Substitutions in an antibody Fv against a mycobacterial DUF222 protein

The starting design was an antibody Fv modelled against a DUF222 domain-containing protein from Mycolicibacterium fluoranthenivorans, possibly one domain of it. All structures and outcomes here were computed, not measured.

Target: MGPPSETELAWAIVEHATTHLTFRKRSEICMHIGAGDARLAIEIVLKSYVAAQRVLPGYLAAGAHAWIACYSGNVDEPRIRRLIHDATSTPATSEEH

Starting design: VH: EVQLQQSGAELVKPGASVKLSCTASGFDIKYYFMHWVKQRPEKGLEWIGRIFPGDGDTKYDPKFQDKATITADTSSNTAYLQLSSLTSEDTAVYYCAGSGFRPISYWGQGTTLTVSS VL: DIQMTQSPASLSASVGETVTITCRASGNIGNHLAWYQQKQGKSPQLLVYNANNLQDGVPSRFSGSGSGTQYSLKINSLQPEDFGSYYCQHDYPNYYTFGGGTKLEIK

Here is the predicted structure of the unmutated complex.
Amino acid sequence: MGPPSETELAWAIVEHATTHLTFRKRSEICMHIGAGDARLAIEIVLKSYVAAQRVLPGYLAAGAHAWIACYSGNVDEPRIRRLIHDATSTPATSEEH
Amino acid sequence: EVQLQQSGAELVKPGASVKLSCTASGFDIKYYFMHWVKQRPEKGLEWIGRIFPGDGDTKYDPKFQDKATITADTSSNTAYLQLSSLTSEDTAVYYCAGSGFRPISYWGQGTTLTVSS
Amino acid sequence: DIQMTQSPASLSASVGETVTITCRASGNIGNHLAWYQQKQGKSPQLLVYNANNLQDGVPSRFSGSGSGTQYSLKINSLQPEDFGSYYCQHDYPNYYTFGGGTKLEIK
């Protein structure tokens, strides 16, 4: 059993993000997944966590780490890795989880 | 098909150190968080920490920061837990476990550690 | 640091009864909560993730609920295989704190 697929991660994160996404924003992200652009979908949904001052659950953080490991050497890896860091970092106060 | 096979029971003296192992089959640990969990009957399950073997990143519960060291060897598909300065409070069953797209869902069989004078 | 307080510590019930186990977090955990079952002599198994999502293969008589600092696991119509210990867990990226557990015994 190898690394999780990009599409599987995208769907898993979108499923969790419904707690802070509007129906329209969720539909936009799902269209990217359906169009085969799961990487863009993941970036959009991770940005939504940062904007909402929310944090990924532990199990999705594990998936995100596995996902970005496949991008070693990619020119975009440092930017995406920082995005993952921001979406997995505890906000300044614990009440904002 | 997926298995986490842990090393055998250990009987050690106070003050010593021990290194427990956990070898995975059916999946590649470098793509998963590998966790260690302590269980004493009185305290239930206690999360010790985890490693992402793909890049070596570790996180620990502060209670175990000075007690436990988690490492991994991706070439042998094995995670390790080293416990130092053993006392009777370290007597417990220790589980290794793995998590990916769901919370912790792959569990080893547990290793019994007994610290006795 | 988030602490998880689980109640009751032990519970006796008969087959067919409905039980509720509770978990209180010391701060808002935003539904980052999982529930586990551990049968005697066995490793734990995941029941619920994200507070109210049932893991595949878990019977529908199990349900999770709650938000903020208070969460519950409800087991409808208890079956003989449901007896054992139950744990909540804060499932957060760098912190995976377990509750103290609830032992569910047949009576």

H: and L: mark heavy- and light-chain residues, numbered sequentially along each chain; unprefixed residues belong to the target. The Fv sat across the helix beginning at Gly58. CDR-L3 met the start of that helix and the preceding loop, H:Phe33 and H:Phe52 lay farther along it, and CDR-H3 reached across to Glu8 and Leu9 on another helix. Each candidate was compared with the parent sequence, the best design up to that point.

1. With L:Gly30Tyr in place, the binder appeared in the model to underperform the parent sequence. The CDR-L1 glycine had only grazed Arg54. The candidate had no reliable pose, so contacts could not explain the loss.

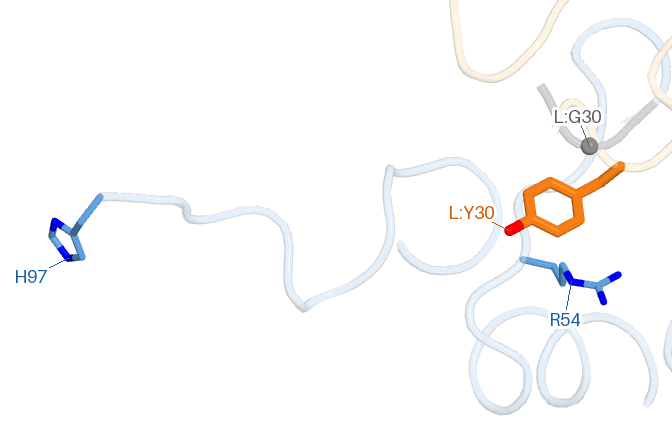
L:Gly30Tyr near Arg54 and His97, with the old side chain gray, the new one orange and target residues blue. Here and below, any dashes link polar atoms that lie close in one sampled model; only those that persist from model to model count as bonds in the text.

2. L:His32Glu/L:Tyr92Asp against the parent sequence gave the candidate the predicted advantage, and both substitutions were kept. Position 32, in CDR-L1, stayed against Pro57 but lost its hydrogen bond to the Val55 backbone. Position 92, in CDR-L3, went from packing on Val55 to brushing it and Gly58. Elsewhere, L:Asp91 and H:Asp55 gained hydrogen bonds to Gly58 and His65, respectively, while L:Asn50 lost its bond to His16. Neither substitution could be credited alone.

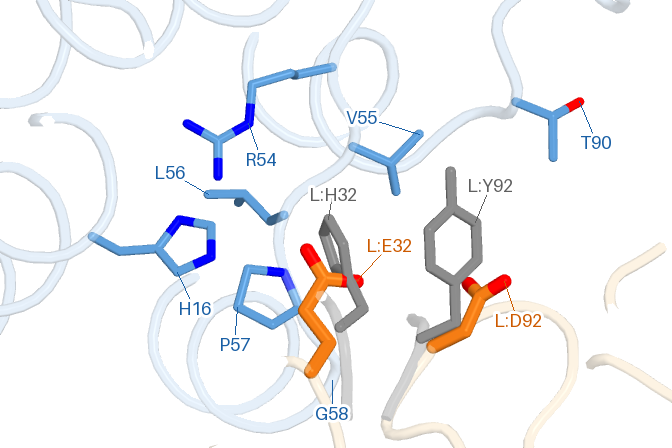
L:His32Glu/L:Tyr92Asp beside the Arg54–Gly58 stretch.

3. After L:Gly30Tyr, the binder was predicted to hold the target more tightly than the new parent sequence did, and the tyrosine was carried forward. Where glycine had made no steady contact, it packed on Arg54 and made a backbone hydrogen bond to His16. H:Phe101 also gained Ala12 and Leu60, although H:Asp55 and H:Asp57 left His65. The contrast with candidate 1 suggested that tyrosine's value depended on the changes at L:32, L:92 or both.

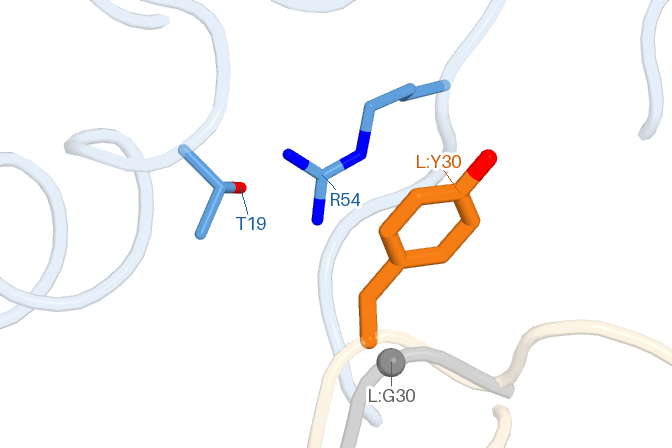
L:Gly30Tyr with Thr19 and Arg54.

4. Here H:Phe101Tyr sharply lowered predicted binding. The CDR-H3 phenylalanine had packed among Pro4, Glu8, Leu9, Ala12, Leu60 and Gly63. No dependable pose emerged for tyrosine, whose hydroxyl may have suited this largely nonpolar pocket poorly.

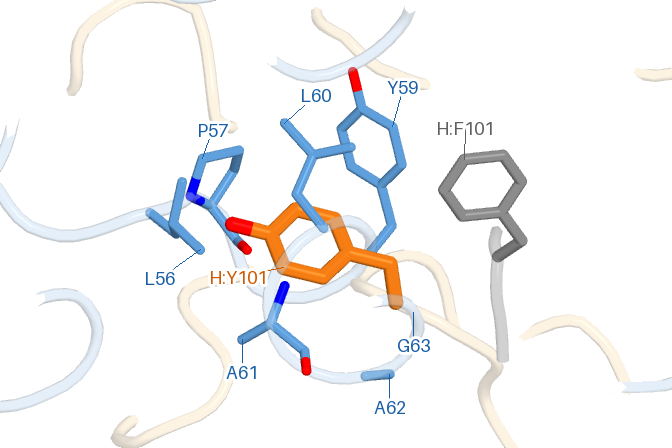
H:Phe101Tyr laid onto the parent's pose, beside Leu56–Gly63.

5. According to the model, L:Asp91Gly likely diminished binding greatly. This CDR-L3 aspartate had packed on Gly58 and hydrogen-bonded to the backbone of Gly58 and Tyr59. A carboxylate suits the free amide groups at the start of a helix, and glycine has no such group to offer. The candidate's placement was uncertain.

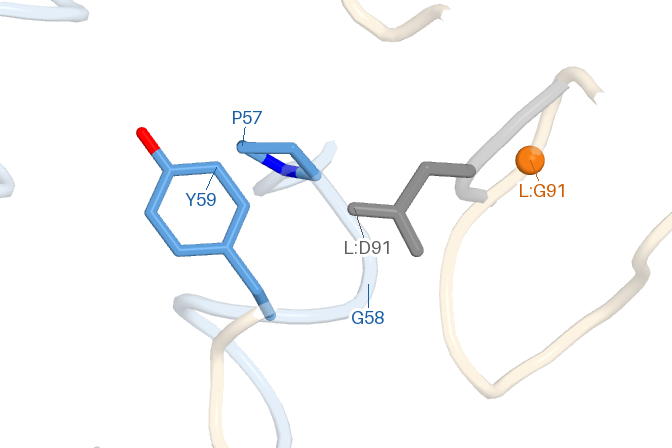
L:Asp91Gly laid onto the parent's pose, with Pro57, Gly58 and Tyr59.

6. The predicted consequence of L:Pro93Ile for complex formation was a large loss. The proline had rested against Val55, Pro57, Gly58 and Ala61. Isoleucine yielded no trustworthy pose; though also nonpolar, it lacks the ring that may have held CDR-L3 in shape.

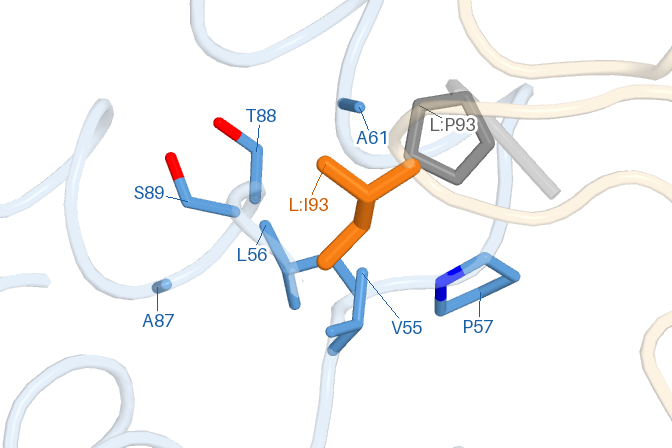
L:Pro93Ile laid onto the parent's pose, near Val55–Pro57, Ala61 and Thr88.

7. With H:Phe52Tyr/H:Tyr106Arg, the modelled binder appeared to fall far short of the parent sequence. H:Phe52 in CDR-H2 had packed on His65 and Ala66, and H:Tyr106 in CDR-H3 on Met1. Both positions became more polar, but the model could not place the candidate with confidence, and their effects were not separated.

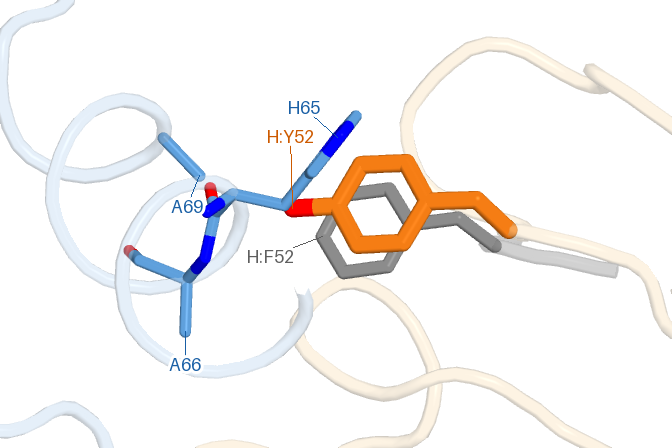
H:Phe52Tyr laid onto the parent's pose, with His65, Ala66 and Ala69.

8. Between L:Pro93Val and the parent sequence, the predicted advantage lay heavily with the parent. Valine kept Ala61 and reached Thr88 but gave up Val55, Pro57 and Gly58, while L:Tyr30 lost its bond to His16. Even a side chain of similar size seemed unable to reproduce proline's fit.

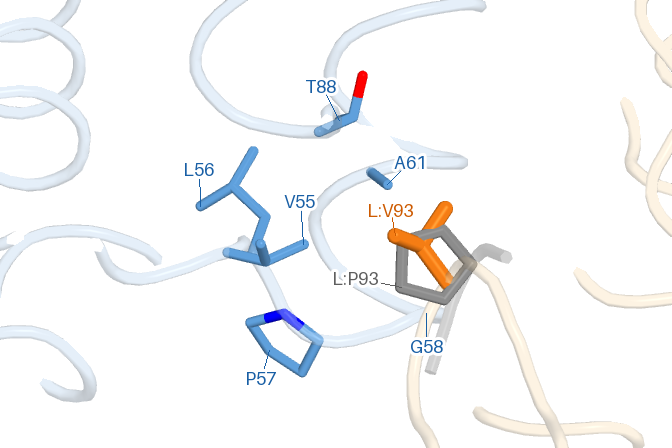
L:Pro93Val with Val55–Gly58, Ala61 and Thr88.

9. After H:Tyr31Val/L:Pro93Asn, the binder was expected to hold on far more loosely than the parent sequence. The CDR-H1 tyrosine had spanned Pro3, Ala66, Ala69 and Cys70, a reach valine would probably lack. Asparagine brought a polar group to proline's nonpolar site. The pose was unresolved, and either change could have been responsible.

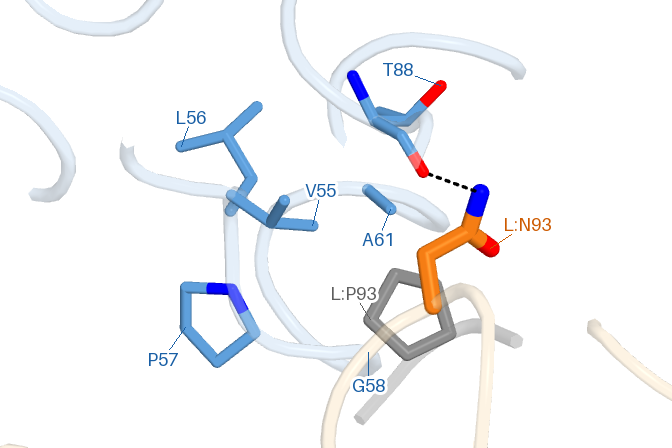
L:Pro93Asn with Val55–Gly58, Ala61 and Thr88.

10. Here L:Glu32Met raised predicted binding and joined the parent sequence. Both residues packed on Pro57, but methionine's uncharged, flexible side chain plausibly suited that nonpolar ring better than a carboxylate did. Nearby, L:Pro93 exchanged its contact with Pro57 for one with Thr88.

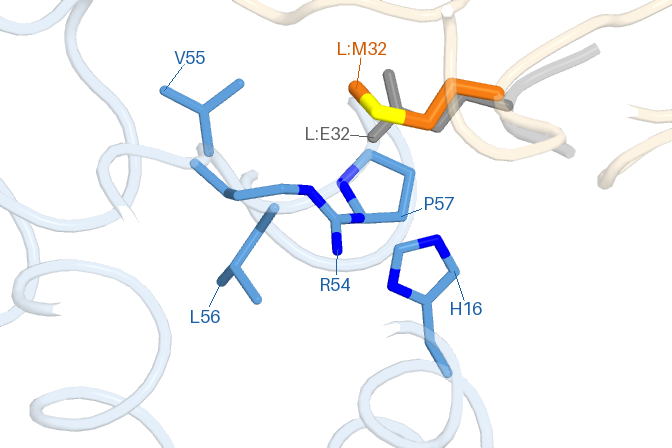
L:Glu32Met with His16 and Arg54–Pro57.

11. The model indicated that L:Pro93Leu likely weakened binding severely. Proline had by then been seated against Gly58, Ala61 and Thr88, whereas leucine produced no credible pose. Hydrophobicity again seemed no replacement for a compact, rigid ring.

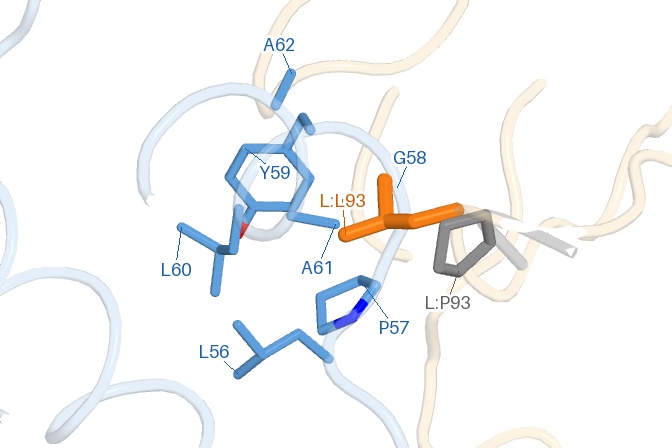
L:Pro93Leu laid onto the parent's pose, beside Leu56–Ala62.

12. For L:Asp91Ala, the computed consequence was a large loss. Alanine preserved the backbone-to-backbone hydrogen bond with Gly58 but lost the other bonds to Gly58 and Tyr59, along with the packing. New contacts elsewhere, including H:Asp55 with His65, did not compensate. Together with the glycine result, this pointed to the aspartate side chain as an anchor.

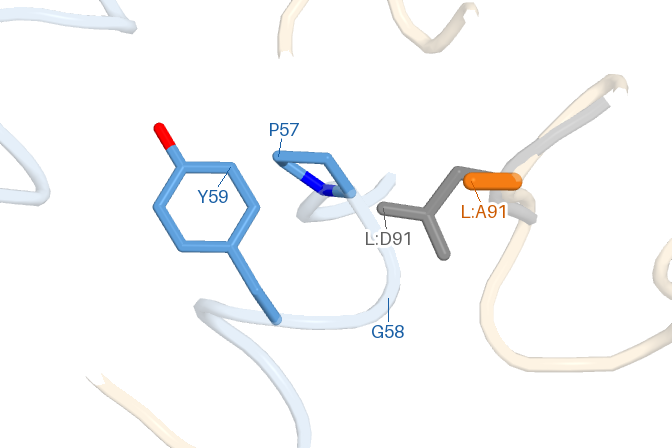
L:Asp91Ala with Pro57, Gly58 and Tyr59.

13. With H:Phe101Trp/L:Asn52Lys, the binder appeared in the prediction to underperform the parent sequence. Tryptophan retained Pro4, Glu8, Ala12 and Gly63 but lost Leu9 and Leu60, while L:52 in CDR-L2 made no steady contact before or after. A poorer fit for the larger ring was plausible, though that substitution was not isolated.

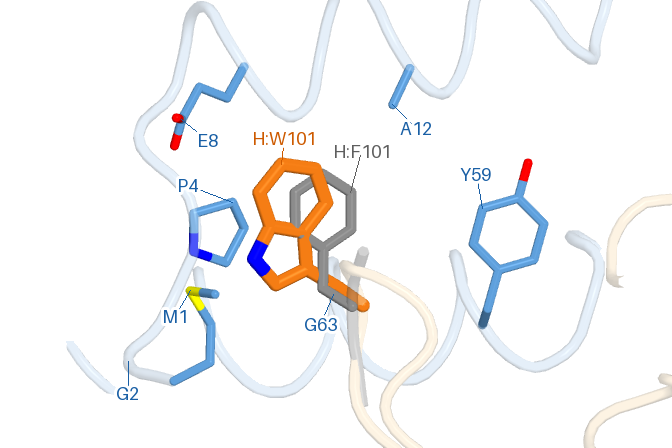
H:Phe101Trp with Pro4, Glu8, Ala12, Tyr59 and Gly63.

14. H:Ser99Gly against the parent sequence left the parent far ahead in predicted binding. The serine had only skimmed Ala62, and the candidate lacked a reliable pose. So little contact did not explain the loss; glycine may have loosened CDR-H3.

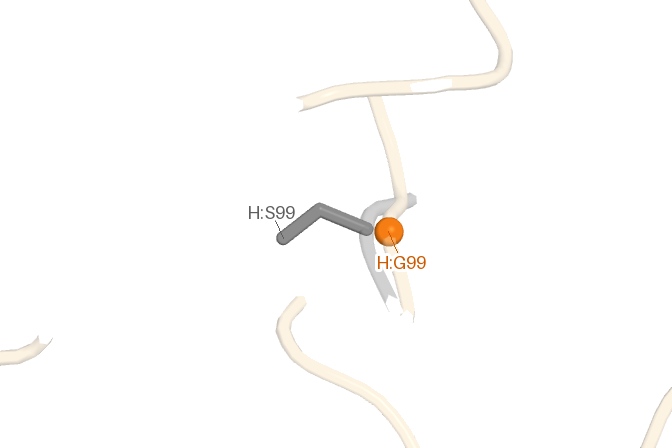
H:Ser99Gly laid onto the parent's pose, with no target residue close enough to draw.

15. After L:Asn53Lys, the binder was predicted to hold on about as tightly as the parent sequence, which was retained. The CDR-L2 asparagine had no lasting contact, whereas lysine formed a salt bridge with Glu15, and H:Tyr106 picked up Met1. Competition from water may have left the ion pair with little net value.

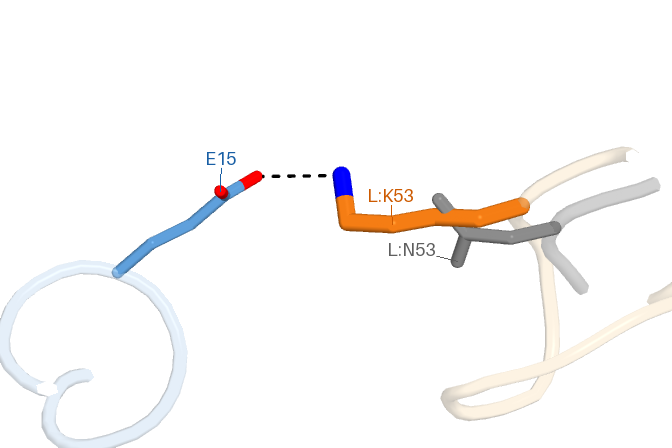
L:Asn53Lys with Glu15.

16. Here H:Phe101Tyr, now alongside L:Met32, lowered predicted binding. Tyrosine kept the packing on Pro4, Glu8, Leu9 and Ala12 and hydrogen-bonded to the backbone of Glu8 and Leu9, but lost Leu60 and Gly63. The new bonds apparently did not repay the lost fit.

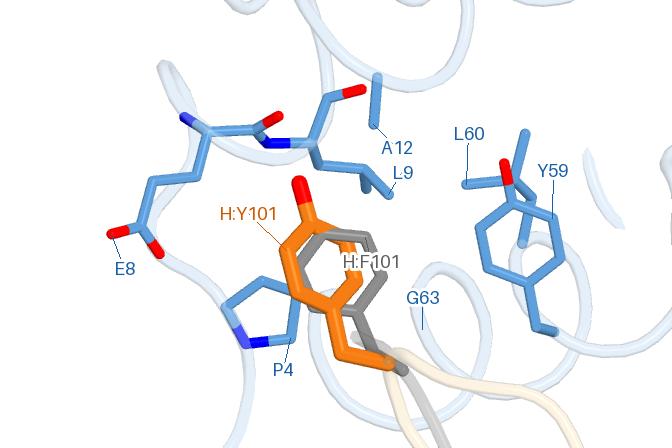
H:Phe101Tyr with Pro4, Glu8, Leu9, Ala12, Leu60 and Gly63.

The best design was candidate 10, carrying L:Gly30Tyr/L:His32Met/L:Tyr92Asp relative to the start. It was predicted to bind far better than the starting design, with a confidently modelled interface.

Final design: VH: EVQLQQSGAELVKPGASVKLSCTASGFDIKYYFMHWVKQRPEKGLEWIGRIFPGDGDTKYDPKFQDKATITADTSSNTAYLQLSSLTSEDTAVYYCAGSGFRPISYWGQGTTLTVSS VL: DIQMTQSPASLSASVGETVTITCRASGNIYNMLAWYQQKQGKSPQLLVYNANNLQDGVPSRFSGSGSGTQYSLKINSLQPEDFGSYYCQHDDPNYYTFGGGTKLEIK

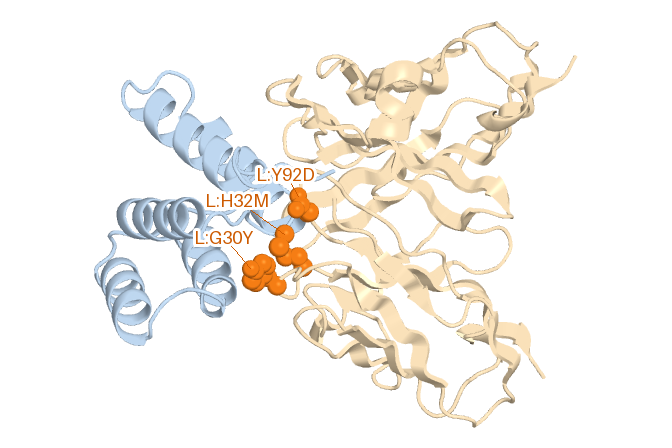
The final complex, with the target pale blue, the binder pale orange and side chains that differ from the start as orange spheres.

For this target, the predictions favored aspartate at L:91 to engage the Gly58 and Tyr59 backbone, proline at L:93 against Gly58, Ala61 and Thr88, and phenylalanine at H:101 in the pocket lined by Leu9, Ala12 and Leu60. They also favored serine over glycine at H:99. The room for improvement lay along the Arg54–Pro57 loop, with nonpolar methionine at L:32 and tyrosine at L:30, the latter helping only once L:32 and L:92 had changed. L:Asp92 was never tested alone, and the case for keeping H:Tyr31 and H:Phe52 rested on paired substitutions. The predictions argued against removing the L:91 carboxylate, replacing the L:93 proline, trading H:101 packing for hydrogen bonds, or counting on a peripheral salt bridge to Glu15.